A binder for this site on a bacterial Nif11 domain-containing protein has to cover leucine and phenylalanine side chains that lie among charged and polar groups, spread over helices and loops. The chemical problem is to shield the nonpolar surface from water while leaving the neighbouring polar groups with either solvent or a partner.

Target sequence: MTKQIEQFHQLVLQDSSLKEKLKQSGDRESFLNLAVELGKQNGYSFTYSEVKAYISQNLLAIAQQFL

Starting minibinder, 84 residues: PSKDELFSRIDYYVNKFKRIDREKVNEYPHPKKLAFLLMIADAFIEYADVAMKPENRANYSKATLEQLLSALQELDRMIKAAMN

Here is the predicted structure of the unmutated complex.
Amino acid sequence: MTKQIEQFHQLVLQDSSLKEKLKQSGDRESFLNLAVELGKQNGYSFTYSEVKAYISQNLLAIAQQFL
Amino acid sequence: PSKDELFSRIDYYVNKFKRIDREKVNEYPHPKKLAFLLMIADAFIEYADVAMKPENRANYSKATLEQLLSALQELDRMIKAAMN
């Protein structure tokens, strides 16, 4: 599942529509749930726990992309 | 800048962001944008608090601390914009 999350992460970098949808989140739980749902809509099967772990391991890089 | 200087500048922004009252976000002109930015700020605060612990400081390079400081400075500009 790490490969799928990395692929989705790259998709979010390239797709401003996905990035803007995630930016509508007002808290961490909403952000994580939306990331899972958008991943599912784009053909991925990663879970809430897997996204949470991935963000924790890559916090600086991911958070800076939304600035 | 020395690592001590970088940590001091990081601590300044961490404390500045901690003082923003999360209960009053809806009193600002752009509350949805501000709420998202404060979620980001909370993530950076958590990261910085771990990095500033004495037992962890050796684990963070100057380059990493410069990256963190640069991100905090950009976040400060965006938060100010969302509050006005």
């Amino acid at each position: 599942m790490t490969k799928q999350i990395e692929q989705f992460h790259q998709l979010v970098l390239q797709d401003s529509s996905l990035k803007e949808k995630l930016k509508q989140s007002g808290d961490r739980e909403s952000f994580l749930n939306l990331a899972v749902e958008l991943g599912k809509q784009n053909g991925y099967s990663f879970t809430y726990s897997e996204v949470k772990a991935y963000i924790s391991q890559n916090l600086l890089a991911i958070a800076q992309q939304f600035l | 800048p020395s690592k001590d200087e970088l940590f001091s500048r990081i601590d300044y922004y961490v404390n500045k962001f901690k003082r923003i009252d999360r209960e009053k976000v809806n009193e600002y002109p752009h509350p949805k944008k501000l709420a998202f930015l404060l979620m980001i700020a909370d993530a950076f605060i958590e990261y910085a608090d771990v990095a500033m612990k004495p037992e962890n400081r050796a684990n963070y390079s100057k380059a990493t601390l410069e990256q963190l400081l640069s991100a905090l400075q950009e976040l400060d500009r965006m938060i100010k914009a969302a509050m006005n």

All structures and outcomes here are computed, so each verdict reflects a prediction about the interface rather than a measured affinity. The starting binder meets the target with its second and fourth helices. Each candidate carries one swap and is compared with the parent, the best design up to that point.

## Candidate 1: Ala43 to Val

Swapping Ala43 to Val in binder helix 2 gives a poorer predicted binder. The alanine rests against target Leu59, whereas the valine variant cannot be placed with confidence. Valine's branched side chain may need more room than this spot offers.

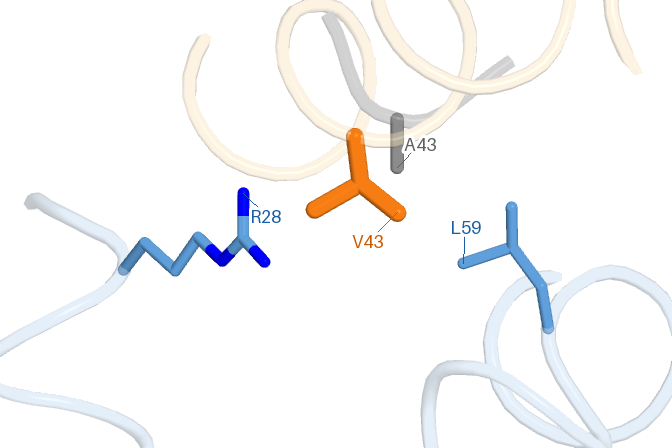
Ala43 to Val beside target Arg28 and Leu59, with the old side chain in gray, the new one in orange and target residues in blue. Only one of the repeated predictions is pictured each time, with dashes for its possible hydrogen bonds; the text counts only contacts that most of the models share.

## Candidate 2: Ile40 to Lys

With Ile40 changed to Lys, the design is a far poorer predicted binder. This helix 2 isoleucine only grazes target Ala63, Phe66 and Leu67. No reliable complex emerges for the variant, but those nonpolar neighbours would plausibly do little to stabilize a charge.

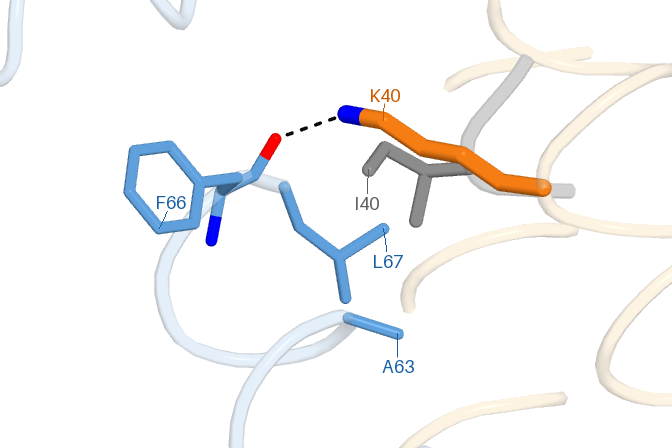
Ile40 to Lys, with target Ala63, Phe66 and Leu67.

## Candidate 3: Phe36 to Glu

Phe36 to Glu, also in helix 2, makes a much poorer predicted binder. The ring lies against target Lys23, Phe31 and Phe66, and without it the binding arrangement is uncertain. Any attraction between glutamate and the target lysine apparently cannot replace the aromatic packing.

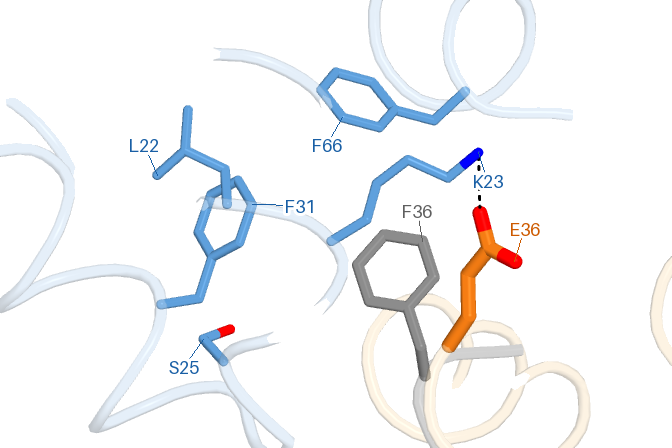
Phe36 to Glu among target Lys23, Phe31 and Phe66.

## Candidate 4: Gln67 to Leu

A poorer predicted binder results from Gln67 to Leu in helix 4. The binder's glutamine touches target Leu60 and Gln64 and hydrogen-bonds to the latter. The variant has no dependable placement, though leucine's lack of a hydrogen-bonding side chain is a likely cost.

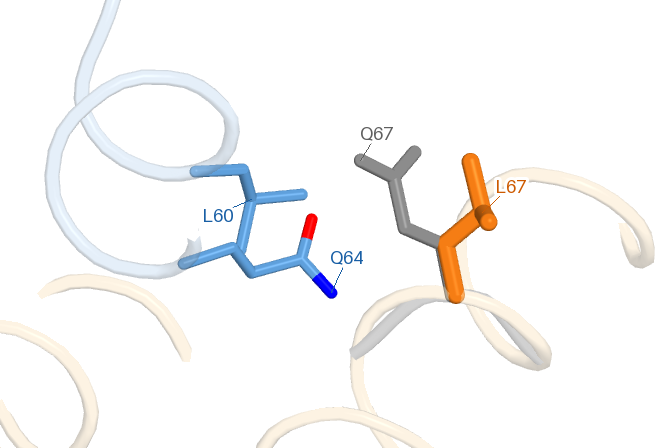
Gln67 to Leu near target Leu60 and Gln64, with the variant superimposed on the parent's pose.

## Candidate 5: Ala43 to Ile

The Ala43 to Ile candidate is a far poorer predicted binder. Alanine's contact with target Leu59 gives way to a complex too uncertain to interpret. Isoleucine is branched like valine but larger, and its heavier penalty suggests that space here is tight.

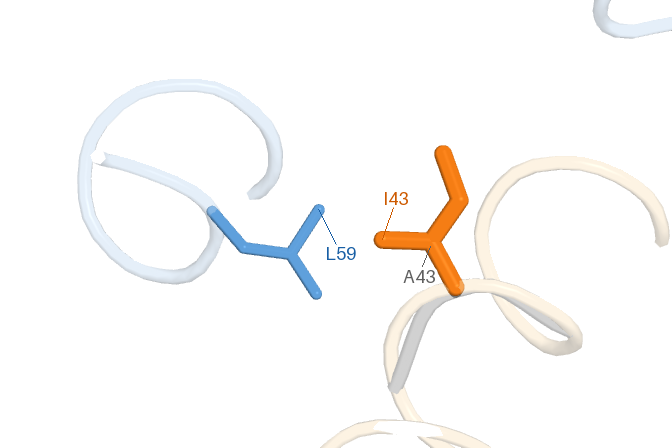
Ala43 to Ile beside target Leu59, with the variant overlaid on the parent's pose.

## Candidate 6: Phe36 to Asp

Changing Phe36 to Asp yields a much poorer predicted binder. The ring that meets target Lys23, Phe31 and Phe66 is gone, and the variant finds no convincing fit. Both acidic replacements fare badly, consistent with a need for nonpolar bulk here.

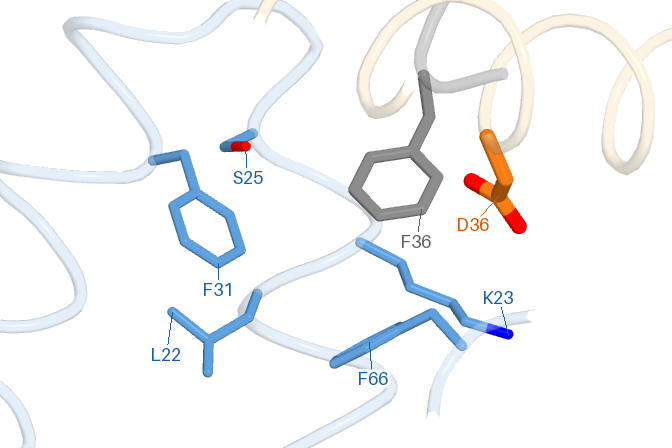
Phe36 to Asp, with target Lys23, Phe31 and Phe66.

## Candidate 7: Leu75 to Ile

Leu75 to Ile in helix 4 produces a poorer predicted binder. The original side chain sits against target Leu67, while the variant's contacts cannot be assigned reliably. Because the two residues are isomers, the loss probably reflects shape or isoleucine's weaker preference for helices.

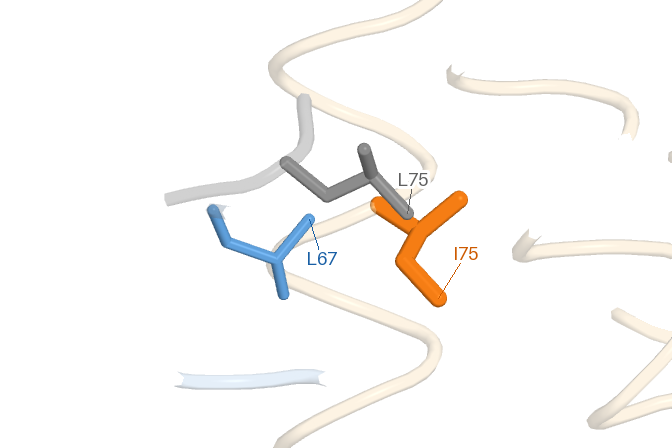
Leu75 to Ile next to target Leu67.

## Candidate 8: Ala43 to Glu

The swap of Ala43 to Glu leaves a far poorer predicted binder, so the starting design remains the parent. The variant's position on the target is unresolved. Glutamate brings length and charge to where a methyl group meets target Leu59, and crowding could account for all three substitutions here.

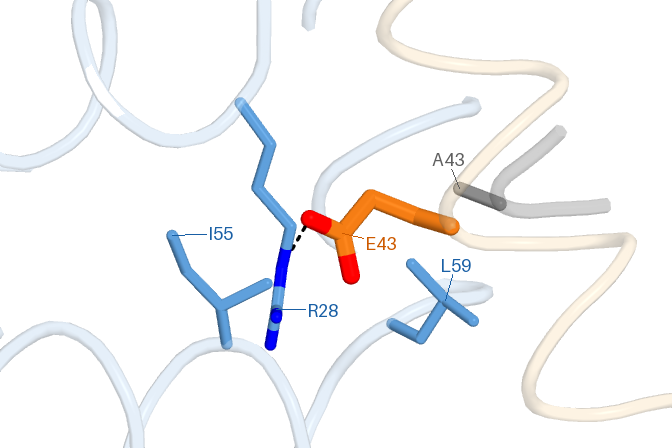
Ala43 to Glu, with target Arg28, Ile55 and Leu59.

## Candidate 9: Met78 to Lys

Met78 to Lys in helix 4 gives a far better predicted binder and is carried forward. Methionine simply leans on target Leu67, whereas lysine keeps that contact and adds a hydrogen bond to the same residue's backbone. Binder Ile40 also gains packing against target Phe66.

Lysine's hydrocarbon stem can cover a nonpolar group while its amine reaches a backbone oxygen, which probably explains the gain. Leu67 ends the modelled target chain, so attraction to a terminal carboxylate may contribute, although that charge would be absent if the natural chain continues.

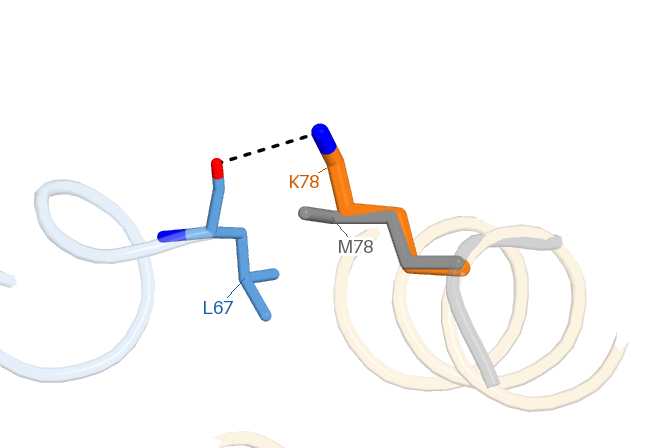
Met78 to Lys beside target Leu67.

## Candidate 10: Gln67 to Arg

On the new parent, Gln67 to Arg makes a poorer predicted binder. Arginine still contacts target Leu60 but loses the hydrogen bond to target Gln64. Although it carries hydrogen-bond donors, its greater length may put them in the wrong place.

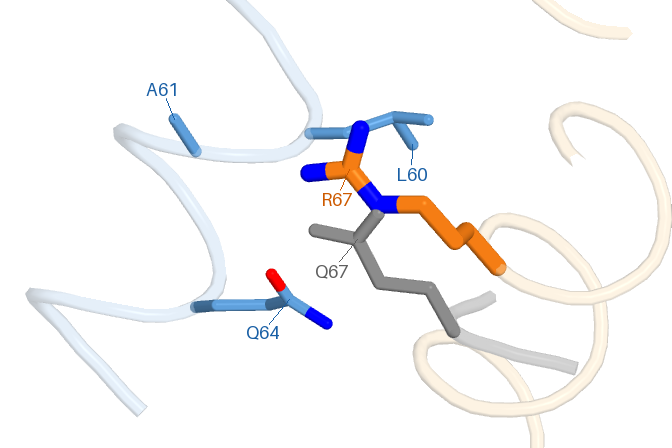
Gln67 to Arg, with target Leu60, Ala61 and Gln64.

## Candidate 11: Met39 to Gly

A much poorer predicted binder follows from Met39 to Gly. Methionine reaches from helix 2 across target Asp27, Arg28 and Phe31, while glycine keeps no consistent contact. Lost packing is the likely cause, and glycine's flexibility may also loosen the helix.

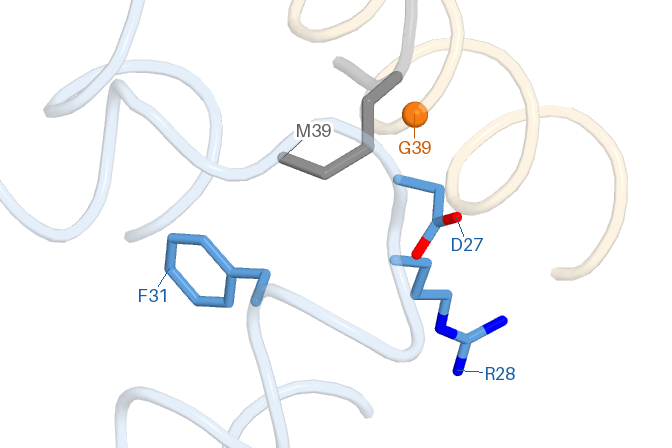
Met39 to Gly opposite target Asp27, Arg28 and Phe31.

## Candidate 12: Leu75 to Tyr

With Leu75 swapped to Tyr, the candidate is a far poorer predicted binder. Tyrosine retains the contact with target Leu67, touches target Ala63 and hydrogen-bonds to that alanine's backbone, while binder Phe44 picks up target Leu59. However, binder Ile40 loses its packing with target Phe66 and Leu67, and binder Gln67 loses its hydrogen bond to target Gln64. The larger ring seems to make its own contacts at its neighbours' expense.

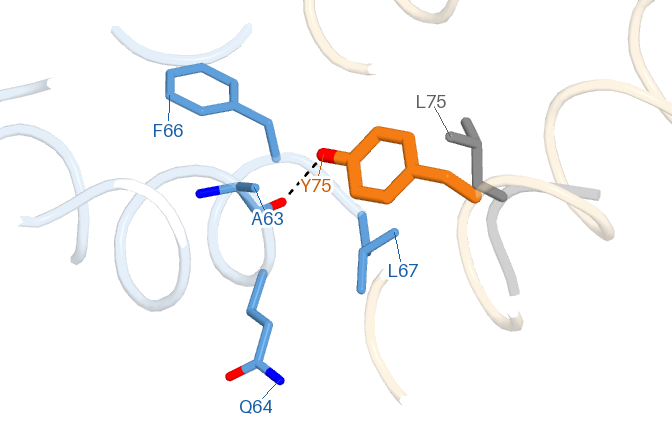
Leu75 to Tyr among target Ala63, Gln64, Phe66 and Leu67.

## Candidate 13: Gln67 to Tyr

Gln67 to Tyr results in a much poorer predicted binder. The ring lies against target Leu60 and Gln64 but does not reproduce glutamine's hydrogen bond, and binder Ala71 no longer reaches target Gln64. The two losses together may explain why tyrosine costs more than arginine.

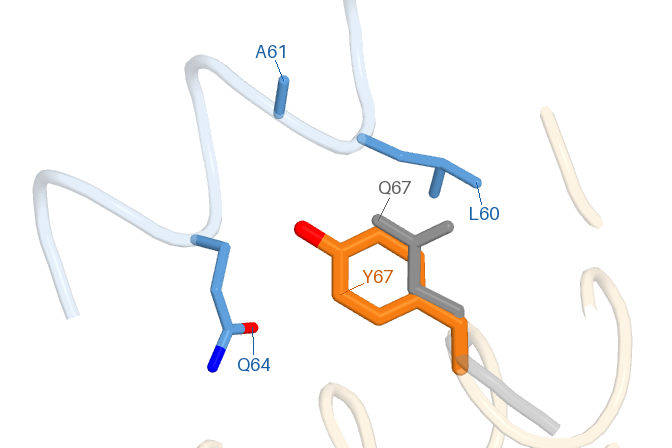
Gln67 to Tyr near target Leu60, Ala61 and Gln64.

## Candidate 14: Glu74 to Phe

Changing Glu74 to Phe in helix 4 gives a far poorer predicted binder. Either side chain contacts target Leu67, but with phenylalanine present, binder Lys78 stops packing against that leucine. Glutamate sits one helical turn from the lysine and might help orient it, though the contacts do not establish this.

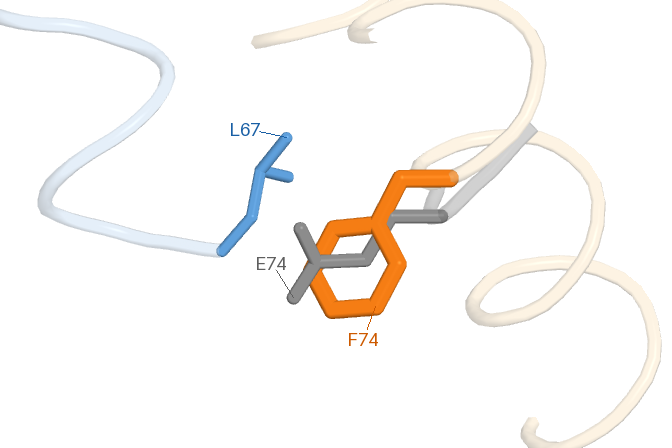
Glu74 to Phe beside target Leu67.

## Candidate 15: Ala71 to Ile

The Ala71 to Ile candidate is a better predicted binder and becomes the parent. At this helix 4 position alanine touches only target Gln64, while isoleucine also reaches target Leu60. Binder Phe44 gains contact with target Leu59, whereas binder Ile40 loses packing with target Phe66 and Leu67, and binder Leu68 with target Leu60. Fuller nonpolar coverage of the target helix appears to outweigh those losses.

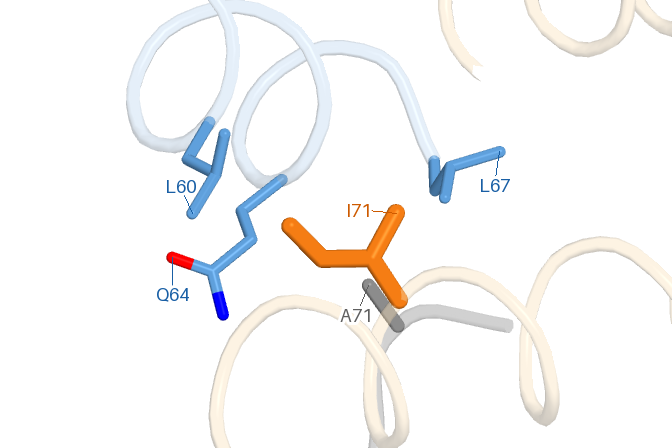
Ala71 to Ile, with target Leu60, Gln64 and Leu67.

## Candidate 16: Ala35 to Lys

Ala35 to Lys in helix 2 yields a comparable predicted binder and is not retained. Both residues merely brush target Gly26. The position probably lies at the rim of the interface, where a charge can stay in water.

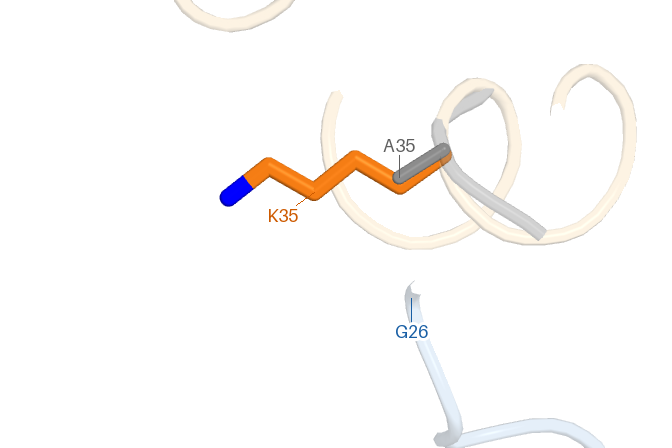
Ala35 to Lys near target Gly26.

## Candidate 17: Phe44 to Leu

Swapping Phe44 to Leu in helix 2 makes a better predicted binder, which takes over as the parent. Phenylalanine contacts target Leu59, Leu60 and Ala63, and leucine keeps the first and last of these. Binder Leu68 regains target Leu60, although binder Gln67 gives up its hydrogen bond to target Gln64. The smaller side chain may let the helices settle together more comfortably, an effect seen only with binder Ile71 already in place.

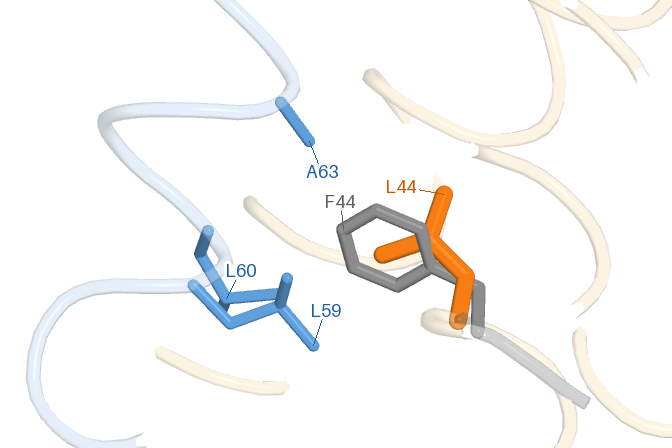
Phe44 to Leu against target Leu59, Leu60 and Ala63.

## Candidate 18: Met39 to Glu

Met39 to Glu produces a much poorer predicted binder. Of methionine's target partners, Asp27, Arg28 and Phe31, glutamate keeps only the arginine, with no salt bridge evident. Binder Lys78 gains packing against target Leu67, but this does not compensate. As with glycine, lost coverage is the probable cause, perhaps compounded by repulsion from target Asp27.

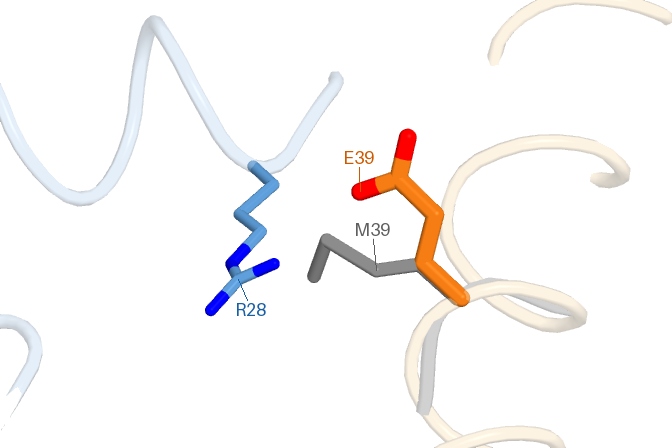
Met39 to Glu beside target Arg28, with the parent superimposed on the variant's pose.

## Candidate 19: Gln67 to Phe

With Gln67 changed to Phe, the design is about as good a predicted binder as the parent, which stays in place. Glutamine now contacts only target Leu60, while phenylalanine adds target Ala61 and Gln64, and binder Ile40 gains target Phe66. These extra contacts bring no clear benefit. Unlike the earlier parents, this one has no hydrogen bond here to lose, which may be why it tolerates the swap.

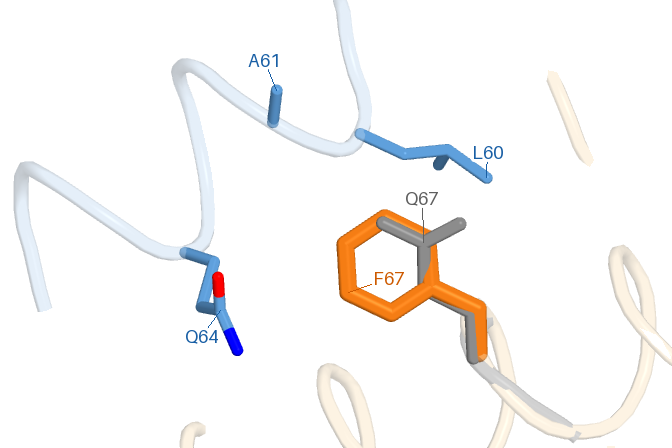
Gln67 to Phe, with target Leu60, Ala61 and Gln64.

## The resulting design

The best design overall is candidate 17, which combines Met78 to Lys, Ala71 to Ile and Phe44 to Leu. It is a far better predicted binder than the starting design, and its interface is modelled with confidence.

Final sequence: PSKDELFSRIDYYVNKFKRIDREKVNEYPHPKKLAFLLMIADALIEYADVAMKPENRANYSKATLEQLLSILQELDRKIKAAMN

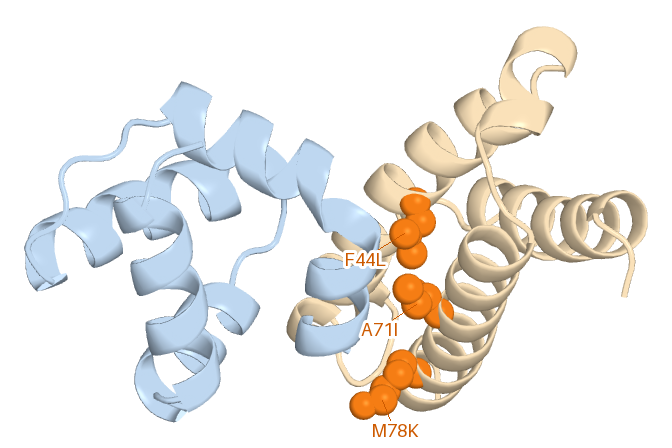
The whole final complex, with the target in pale blue, the binder in pale orange and the changed binder side chains Leu44, Ile71 and Lys78 as orange spheres.

## What the target asks of a binder

On binder helix 2, the predictions favor nonpolar side chains matched to the available space. Phe36 supplies a ring against target Lys23, Phe31 and Phe66, and Met39 stretches across target Asp27, Arg28 and Phe31. Binder Ile40 meets target Leu67, while binder Ala43, Leu44 and Tyr47 cover the patch formed by target Leu59, Leu60 and Ala63. Position 43 does best when small, and leucine is preferred to phenylalanine at 44 in the setting tested.

On binder helix 4, they favor isoleucine at 71 to span target Leu60 and Gln64, together with Glu74, Leu75 and Lys78 around target Leu67. The lysine, which hydrogen-bonds to the target backbone, brings the largest predicted gain. No replacement tried improves on binder Gln67, although phenylalanine matches it in a parent where its hydrogen bond is already absent. Binder position 35 accepts either alanine or lysine.

The binder changes that the predictions argue against are acids at 36 and 39, glycine at 39, lysine at 40, larger residues at 43, phenylalanine at 74, and isoleucine or tyrosine at 75. Added bulk or an extra hydrogen bond does not by itself improve predicted binding, so each side chain is best chosen for how it fits both the target and its own neighbours.